Side-chain swaps in a minibinder against a Reyranella sigma factor

The target was a sigma factor from Reyranella.

Target sequence: MTISSIALPAAPTPALCRQWYERHDISAAVGLARRHRQLVVDIAASYAANGRPCSDLIAEGQVGLMRAICRFDPDGGFCFEVCAALHVHAAIFDRVRGRAG

Starting binder sequence: MSKLEKLLKEYEKEKKKLNKKLFKLAKQFIKLAKLYNEVSSSGGSKESDEEEKILSKLIDKTEKKMDKPAKDFKKVNKKYKKTKAALKALSQ

A model of the two together, with the target as the first chain:
């Protein structure tokens, strides 16, 4: 067995994205969602910085993250985290604007 | 063989051009969304309500501006992947 053929432990984000994108491997999508839960919390907190409870924002951001996972193309020229951040911001903002309206 | 390589390179150039445009619009969207949130959170005046309306319309316009380049990118990327697969098959 060569060094290059040694099995790696948990797959990195680009590998999970490709597993989901090419094979619709649901465990890869779940792994992506779990791995980036903190990304959602951090973005939601940035919209709730004025002391508002952010649990609804987190829930909406999670919908945005799942949207990103479903739509992400690993050959598209962005890293997953950039795509995820945009979708999470968009989903949370839709909630913020509806609340403010 | 060289025709496929040239075509692949043209698709890659178009993908990069569309990505640049989409990235600029995404950054603009996020900046405007955060500004809206700040105005909305500190609001309660007639002026801040009008600012929210203006920002909301600008955000809608920014999102709408993404639609065509995103659709175009998806089409070009599909052609890129098809061409790349064809080139790989010929080299085997």
């Amino acid at each position: 067995m060569t060094i290059s053929s040694i099995a790696l432990p948990a797959a990195p984000t680009p590998a999970l994205c490709r597993q989901w994108y090419e094979r619709h491997d649901i465990s890869a999508a779940v792994g992506l969602a779990r791995r980036h839960r903190q990304l959602v919390v951090d973005i939601a907190a940035s919209y709730a910085a004025n002391g508002r409870p952010c649990s609804d924002l987190i829930a909406e951001g999670q919908v945005g993250l799942m949207r990103a996972i479903c739509r992400f193309d690993p050959d598209g020229g962005f890293c997953f985290e950039v795509c995820a951040a945009l979708h999470v911001h968009a989903a949370i903002f839709d909630r913020v604007r509806g609340r403010a309206g | 063989m060289s025709k496929l390589e040239k075509l692949l390179k043209e698709y890659e150039k178009e993908k990069k051009k569309l990505n640049k445009k989409l990235f600029k619009l995404a950054k603009q969207f996020i900046k405007l969304a955060k500004l809206y949130n700040e105005v909305s959170s500190s609001g309660g005046s007639k002026e801040s309500d009008e600012e929210e309306k203006i920002l909301s319309k600008l955000i809608d316009k920014t999102e709408k501006k993404m639609d065509k380049p995103a659709k175009d990118f998806k089409k070009v990327n599909k052609k890129y992947k098809k061409t790349k697969a064809a080139l790989k098959a010929l080299s085997q």

Every structure and every effect on binding described here came from computation, not experiment.

Round 1 paired Ser41Ile with Asn77Gln in the binder, and the model indicated essentially unaltered binding. In the first helix, Ser41 had hydrogen-bonded to target Arg52, whereas the nonpolar isoleucine rested on target Ala49. In the second helix, Gln77 kept the asparagine's hydrogen bond to target Asp73, but binder Lys81 lost its salt bridge to that residue. Gains and losses may have cancelled, and the starting design remained the current lead.

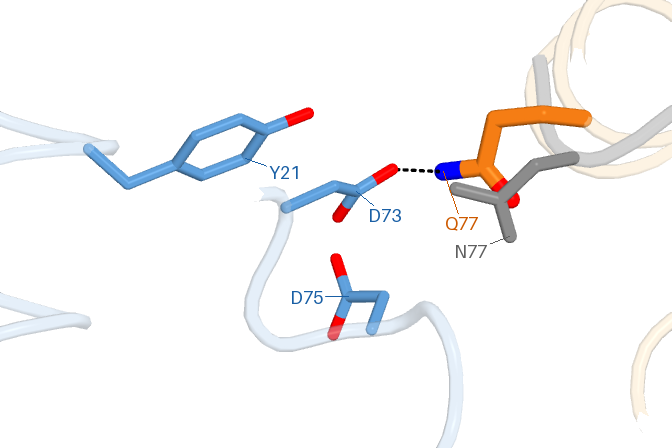
Asn77Gln is shown with the old side chain in gray, the new one in orange, and target Tyr21, Asp73 and Asp75 in blue. The close-ups each come from a single predicted structure, whose polar contacts are dashed; only those that persist from model to model count as bonds in the text.

In round 2, scoring Phe73Arg suggested better binding. The phenylalanine, in the second helix, had lain against Gly76 in a target loop, while the arginine lay against Phe78 of the same loop. That loop also carries Asp73 and Asp75, so a positive charge plausibly suited it, although no salt bridge appeared. This variant became the current lead.

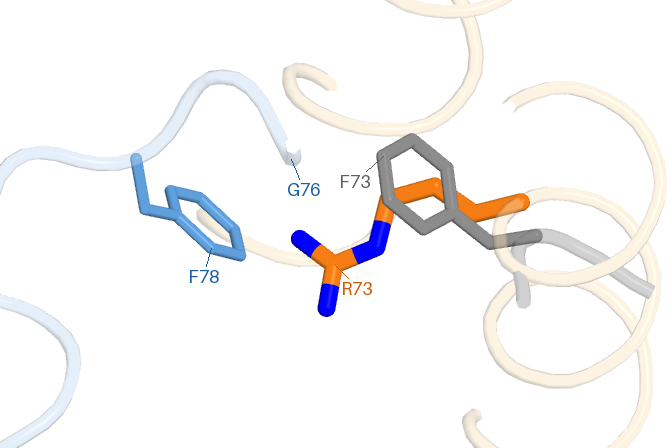
Phe73Arg is shown with target Gly76 and Phe78.

Round 3 combined Lys15Arg, Phe23Thr and Tyr36Trp, which, according to the prediction, made the binder better at holding the target. All three sat in the first helix. Arg15 kept the lysine's hydrogen bond to the backbone of target Asp75 and added contact with target Gly76. The smaller Thr23 still touched target Val82 but no longer reached target Phe78. Trp36 covered target Phe93, Val96 and Arg97, as the tyrosine had. Binder Asn19 also gained a hydrogen bond to the backbone of target Gly77. No swap could be credited alone, and all three were carried forward.

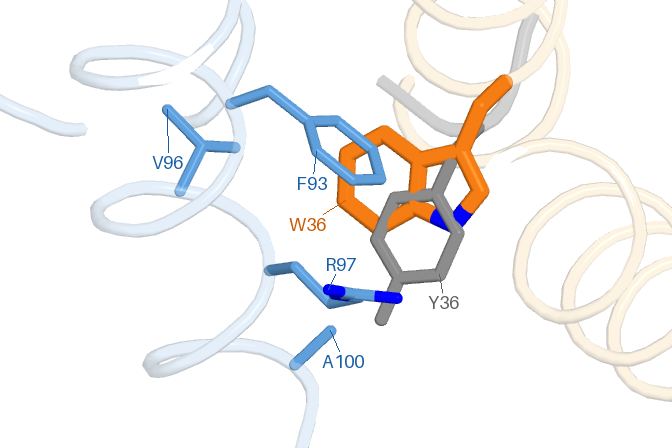
Tyr36Trp is shown with target Phe93, Val96, Arg97 and Ala100.

Round 4 assessed Ser56Ala with Arg73Glu, and predicted binding was weaker than that of the current lead. Lacking a hydroxyl, Ala56 gave up the hydrogen bond to target Arg97. Glu73 lost the arginine's contact with target Phe78 and only grazed target Gly76, while bringing a negative charge toward an acidic loop. Either change could have done the harm, and neither was kept.

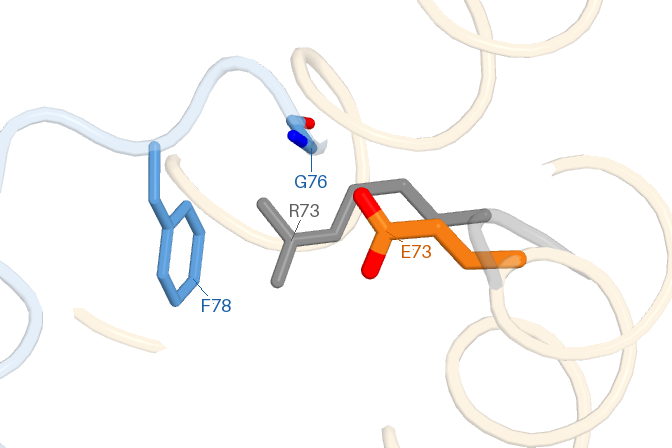
Arg73Glu is shown with target Gly76 and Phe78.

The Asn37Thr variant of round 5 was expected to bind less avidly than the current lead. Asn37, in the first helix, had hydrogen-bonded to target Asn50 and the backbone of target Ser46 while leaning on target Tyr47. Threonine retained only the Tyr47 contact, probably because its short, branched side chain could not match the amide's reach. Asn37 stayed.

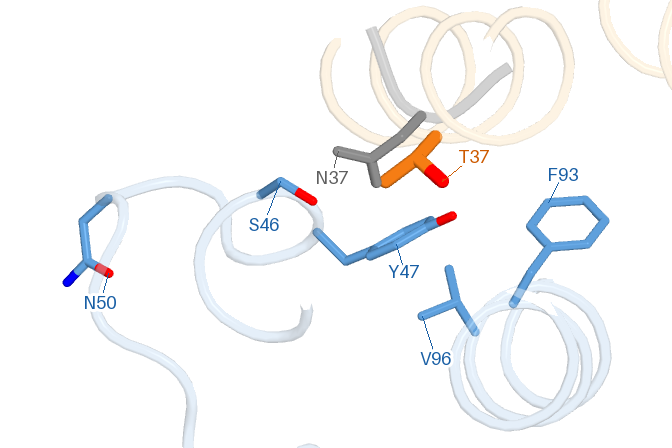
Asn37Thr is shown with target Ser46, Tyr47 and Asn50.

Round 6 introduced Arg15Ile, Phe29Leu and Ala33Val, and the model output was severely impaired binding. In the current lead, Arg15 had bonded to the target loop, Phe29 had nestled against target Leu86, His89 and Ala90, and Ala33 had sat on target Phe93. The variant could not be placed reliably on the target, so there were no new contacts to explain the loss. It was discarded.

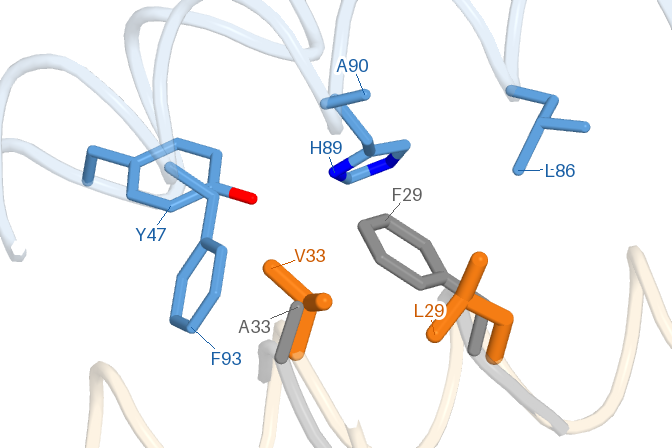
Phe29Leu and Ala33Val are shown with target Tyr47, Leu86, His89, Ala90 and Phe93.

In round 7, scoring Ala33Leu with Asp60Gln suggested far poorer binding. Again no trustworthy arrangement of the complex emerged. Leucine may have been too bulky for the alanine's place against target Phe93, and neutral glutamine could not reproduce the salt bridge from binder Asp60 to target Arg97. This round and the previous one both enlarged residue 33, which hinted at crowding without isolating it. Both swaps were dropped.

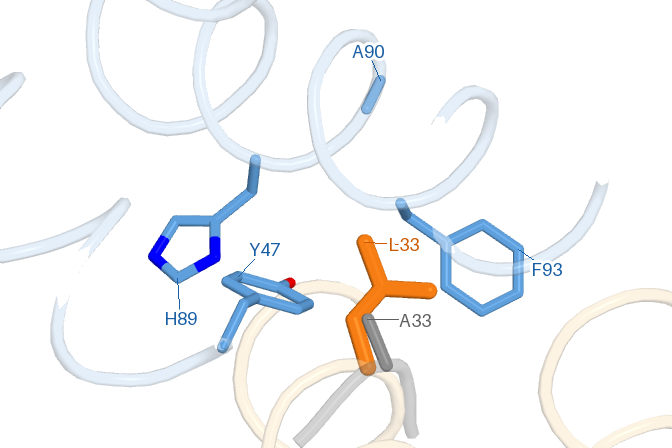
Ala33Leu is shown with target Tyr47, His89, Ala90 and Phe93.

Round 8 brought together Ser41Phe, Asn77Gln and Lys88Ala, which were predicted to leave the binder no better or worse at holding the target. Phe41 traded a hydrogen bond to target Asn50 for contact with target Ala48 and Ala49. Where Asn77 had only skimmed the loop, Gln77 hydrogen-bonded to target Asp73 and the backbone of target Asp75. Residue 88 had no lasting contact in either form. Losses elsewhere, including the bond from binder Ser40 to target Asn50, may have offset the gains. The current lead stood.

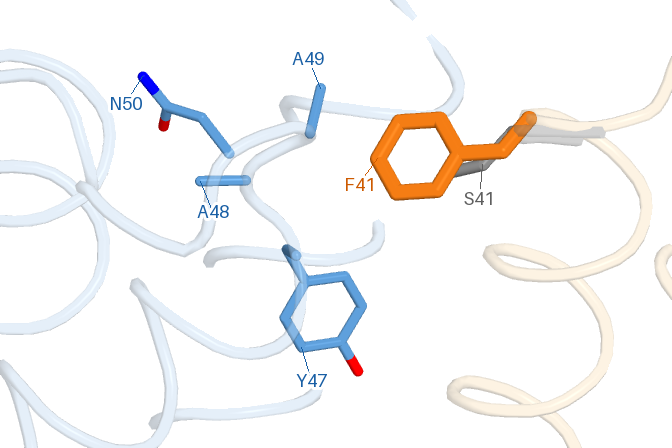
Ser41Phe is shown with target Tyr47, Ala48, Ala49 and Asn50.

Round 9 assessed Lys34Leu with Asn77Gln, and computed binding was stronger than that of the current lead. Lys34, in the first helix, had touched only target His89, whereas leucine fitted against target Ser46, Tyr47 and His89, a ring-lined patch suited to a nonpolar side chain. Gln77 again reached target Asp73 and the backbone of target Asp75. Because Asn77Gln had twice appeared in neutral combinations, leucine seemed the likelier contributor, but neither was tested alone. Both entered the current lead.

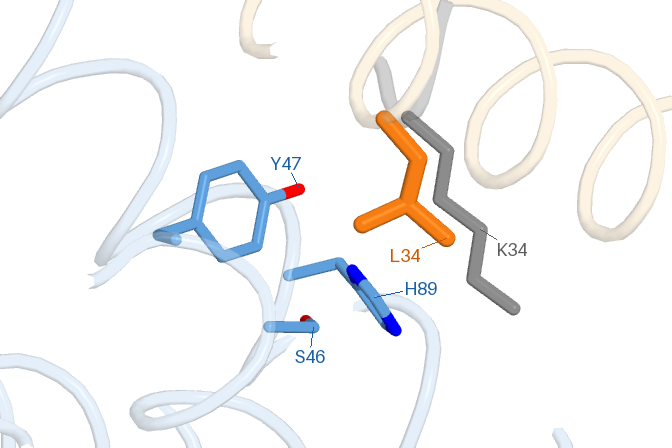
Lys34Leu is shown with target Ser46, Tyr47 and His89.

The Phe29Tyr variant of round 10 was predicted to bind about as well as the current lead. Tyrosine preserved the ring's contacts with target Leu86 and Ala90, lost the one with target His89, and made no hydrogen bond to the target. The extra hydroxyl seemed tolerated but unhelpful, and Phe29 was retained.

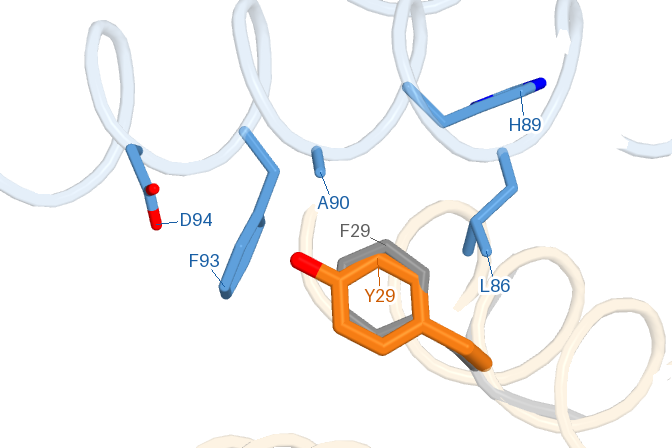
Phe29Tyr is shown with target Leu86, His89 and Ala90.

For Ala33Gly, Asn37Thr and Ala86Lys in round 11, the model returned greatly impaired binding. Gly33 scarcely reached target Phe93, where the alanine's methyl group had rested. Thr37 touched target Tyr47 and Val96 but lacked the asparagine's hydrogen bond to the Tyr47 backbone. Binder residue 86 made no stable contact before or after. Asn37Thr had already been unfavorable alone, and the missing methyl may have added to the cost. None was kept.

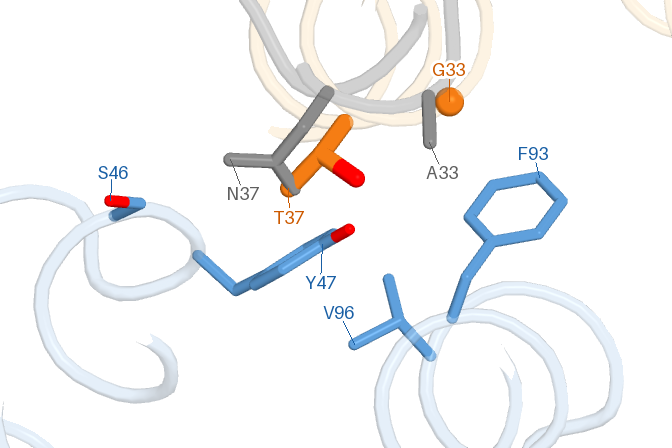
Asn37Thr and Ala33Gly are shown with target Ser46, Tyr47, Phe93 and Val96.

In round 12, scoring Asn19Ala with Ser56Met suggested much poorer binding. The amide of Asn19 had hydrogen-bonded to the backbone of target Gly76 and Gly77, while alanine merely touched target Gly77 and Phe78. Met56 replaced the serine's hydrogen bond to target Arg97 with packing against that residue and target Phe93. Nonpolar contact apparently failed to repay the lost bonds, though the blame could not be divided. The pair was set aside.

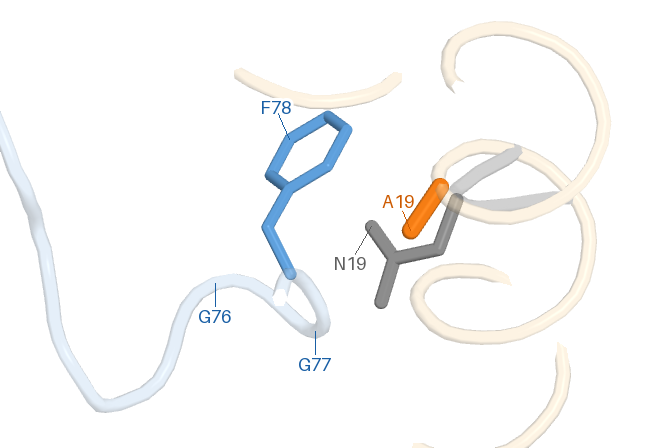
Asn19Ala is shown with target Gly76, Gly77 and Phe78.

Round 13 tested Ala33Gly alone, and according to the prediction it made the binder far worse at holding the target. Alanine had pressed against target Phe93, but glycine only brushed that ring and target Tyr47. Removing the methyl probably left a gap, and glycine's flexibility may also have loosened the helix. This swap was enough to account for a loss like that in round 11. Ala33 stayed.

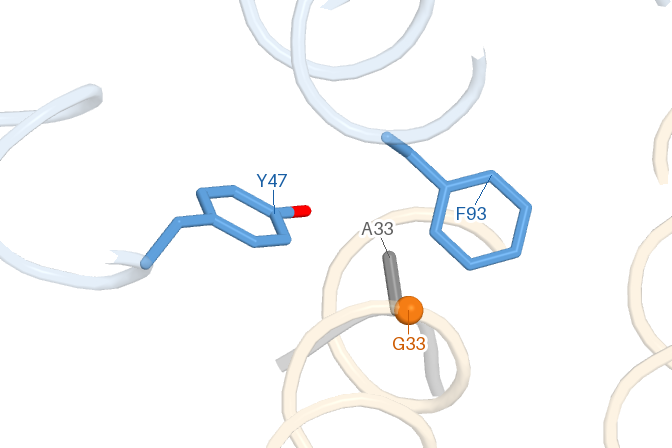
Ala33Gly is shown with target Tyr47 and Phe93.

Round 14 assessed Ala33Gly, Ser48Asn and Lys81Arg, and modelled binding was far weaker than that of the current lead. Arg81 preserved the lysine's hydrogen bond to target Tyr21 and salt bridge to target Asp73, and also leaned on Tyr21. Binder residue 48 had no persistent contact in either form. Gly33 again lost the close fit against target Phe93, the likeliest cause given round 13. The variant was rejected.

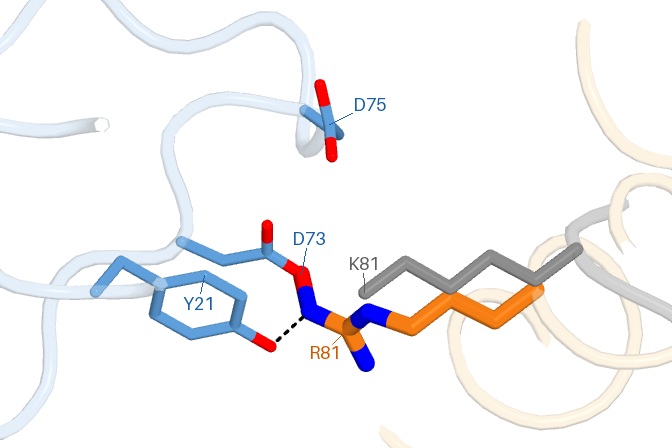
Lys81Arg is shown with target Tyr21, Asp73 and Asp75.

The Glu14Gln variant of round 15 was expected to bind about as well as the current lead. Neither side chain at this first-helix position engaged the target consistently, so removing the charge presumably mattered little. The swap was not adopted.

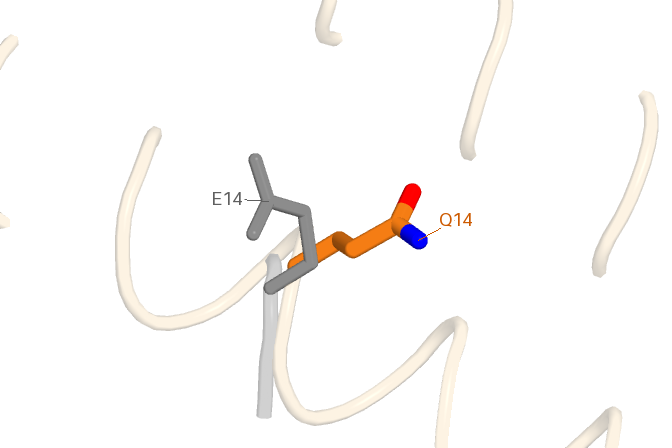
Glu14Gln is shown with no target residue near enough to be drawn.

For Lys81Arg alone, in round 16, the model indicated roughly unaltered binding. From the second helix, arginine maintained the lysine's bonds to target Tyr21 and Asp73, and added packing against Tyr21 and a salt bridge to target Asp75. These extra contacts brought no clear benefit, suggesting that lysine already supplied what the site needed. Lys81 remained.

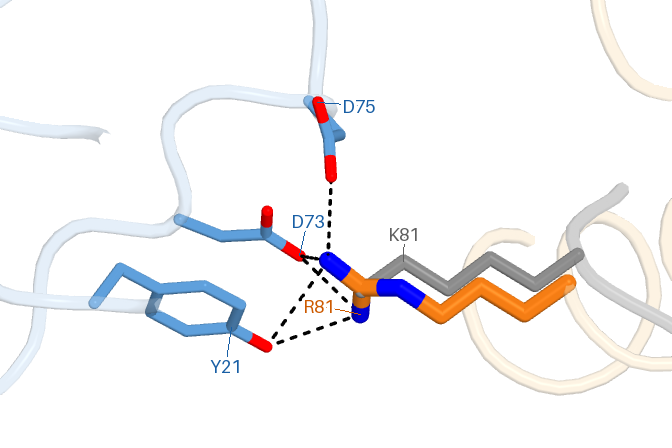
Lys81Arg is shown beside target Tyr21, Asp73 and Asp75.

In round 17, scoring Glu50Lys, Arg73Glu and Lys81Arg suggested far poorer binding. Arg73 had been touching target Gly76 and hydrogen-bonding to its backbone, whereas glutamate hardly met it. Binder Arg15 and Asn19 also lost bonds to the loop backbone. Arg81 kept the salt bridge to target Asp73 but not the bond to target Tyr21, and binder residue 50 had no regular contact either way. As in round 4, glutamate near the acidic loop was a plausible but unproven culprit. The current lead was unchanged.

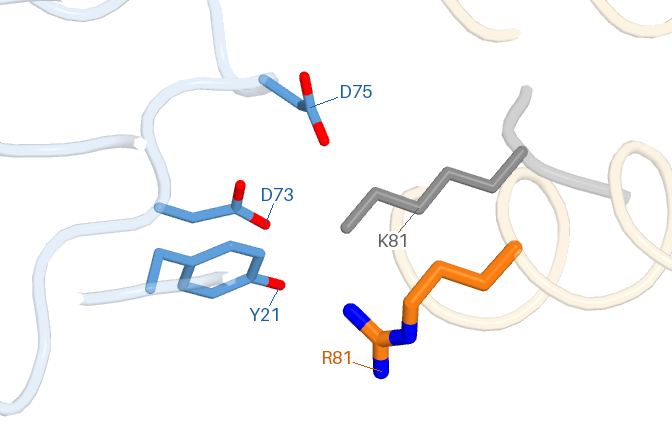
Lys81Arg is shown alongside target Tyr21, Asp73 and Asp75.

Round 18 combined Leu34Val, Glu52Asp and Ser56Ala, which the prediction found made the binder much worse at holding the target. Leucine had spanned target Ser46, Tyr47 and His89, but the shorter valine only skimmed the last two. Ala56 again forfeited the hydrogen bond to target Arg97, while binder residue 52 made no sustained contact in either form. The loss probably arose at position 34, 56 or both, and no swap was kept.

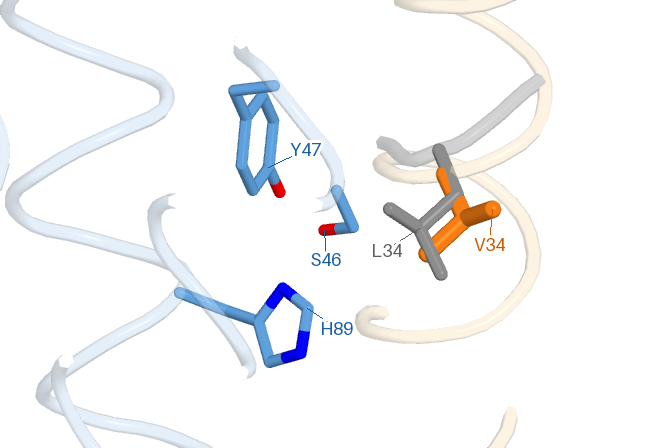
Leu34Val is shown with target Ser46, Tyr47 and His89.

The best design overall was the one from round 9, carrying Lys15Arg, Phe23Thr, Lys34Leu, Tyr36Trp, Phe73Arg and Asn77Gln. It was predicted to bind far better than the starting design, and its interface was modelled with confidence.

Final binder sequence: MSKLEKLLKEYEKERKKLNKKLTKLAKQFIKLALLWNEVSSSGGSKESDEEEKILSKLIDKTEKKMDKPAKDRKKVQKKYKKTKAALKALSQ

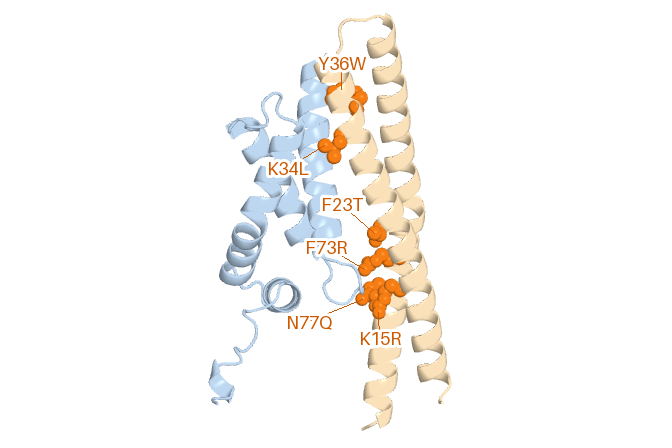
The whole final complex is shown with the target in pale blue, the binder in pale orange, and side chains that differ from the start as orange spheres.

Against the target's helices, the predictions favored a closely fitted nonpolar face. The clearest requirement was alanine at binder position 33, on target Phe93: glycine was very costly, and both variants with larger residues fared badly, though they carried other swaps. Around it, the best design placed leucine at 34 against target Tyr47 and His89, tryptophan at 36 over target Phe93, Val96 and Arg97, and an aromatic ring at 29, where phenylalanine and tyrosine served about equally. At the polar margins, asparagine was preferred to threonine at 37, and every combination that removed the bond from binder Ser56 or Asp60 to target Arg97 did worse.

At the target's acidic loop, from Asp73 to Phe78, the predictions favored hydrogen-bond donors and positive charge: binder Arg15, Asn19, Arg73 and Gln77, with lysine or arginine at 81. Of these, only Arg73 was shown to help on its own. They argued against combinations that put glutamate at 73, removed the amide at 19 or shortened the leucine at 34, and they did not reward added contacts for their own sake.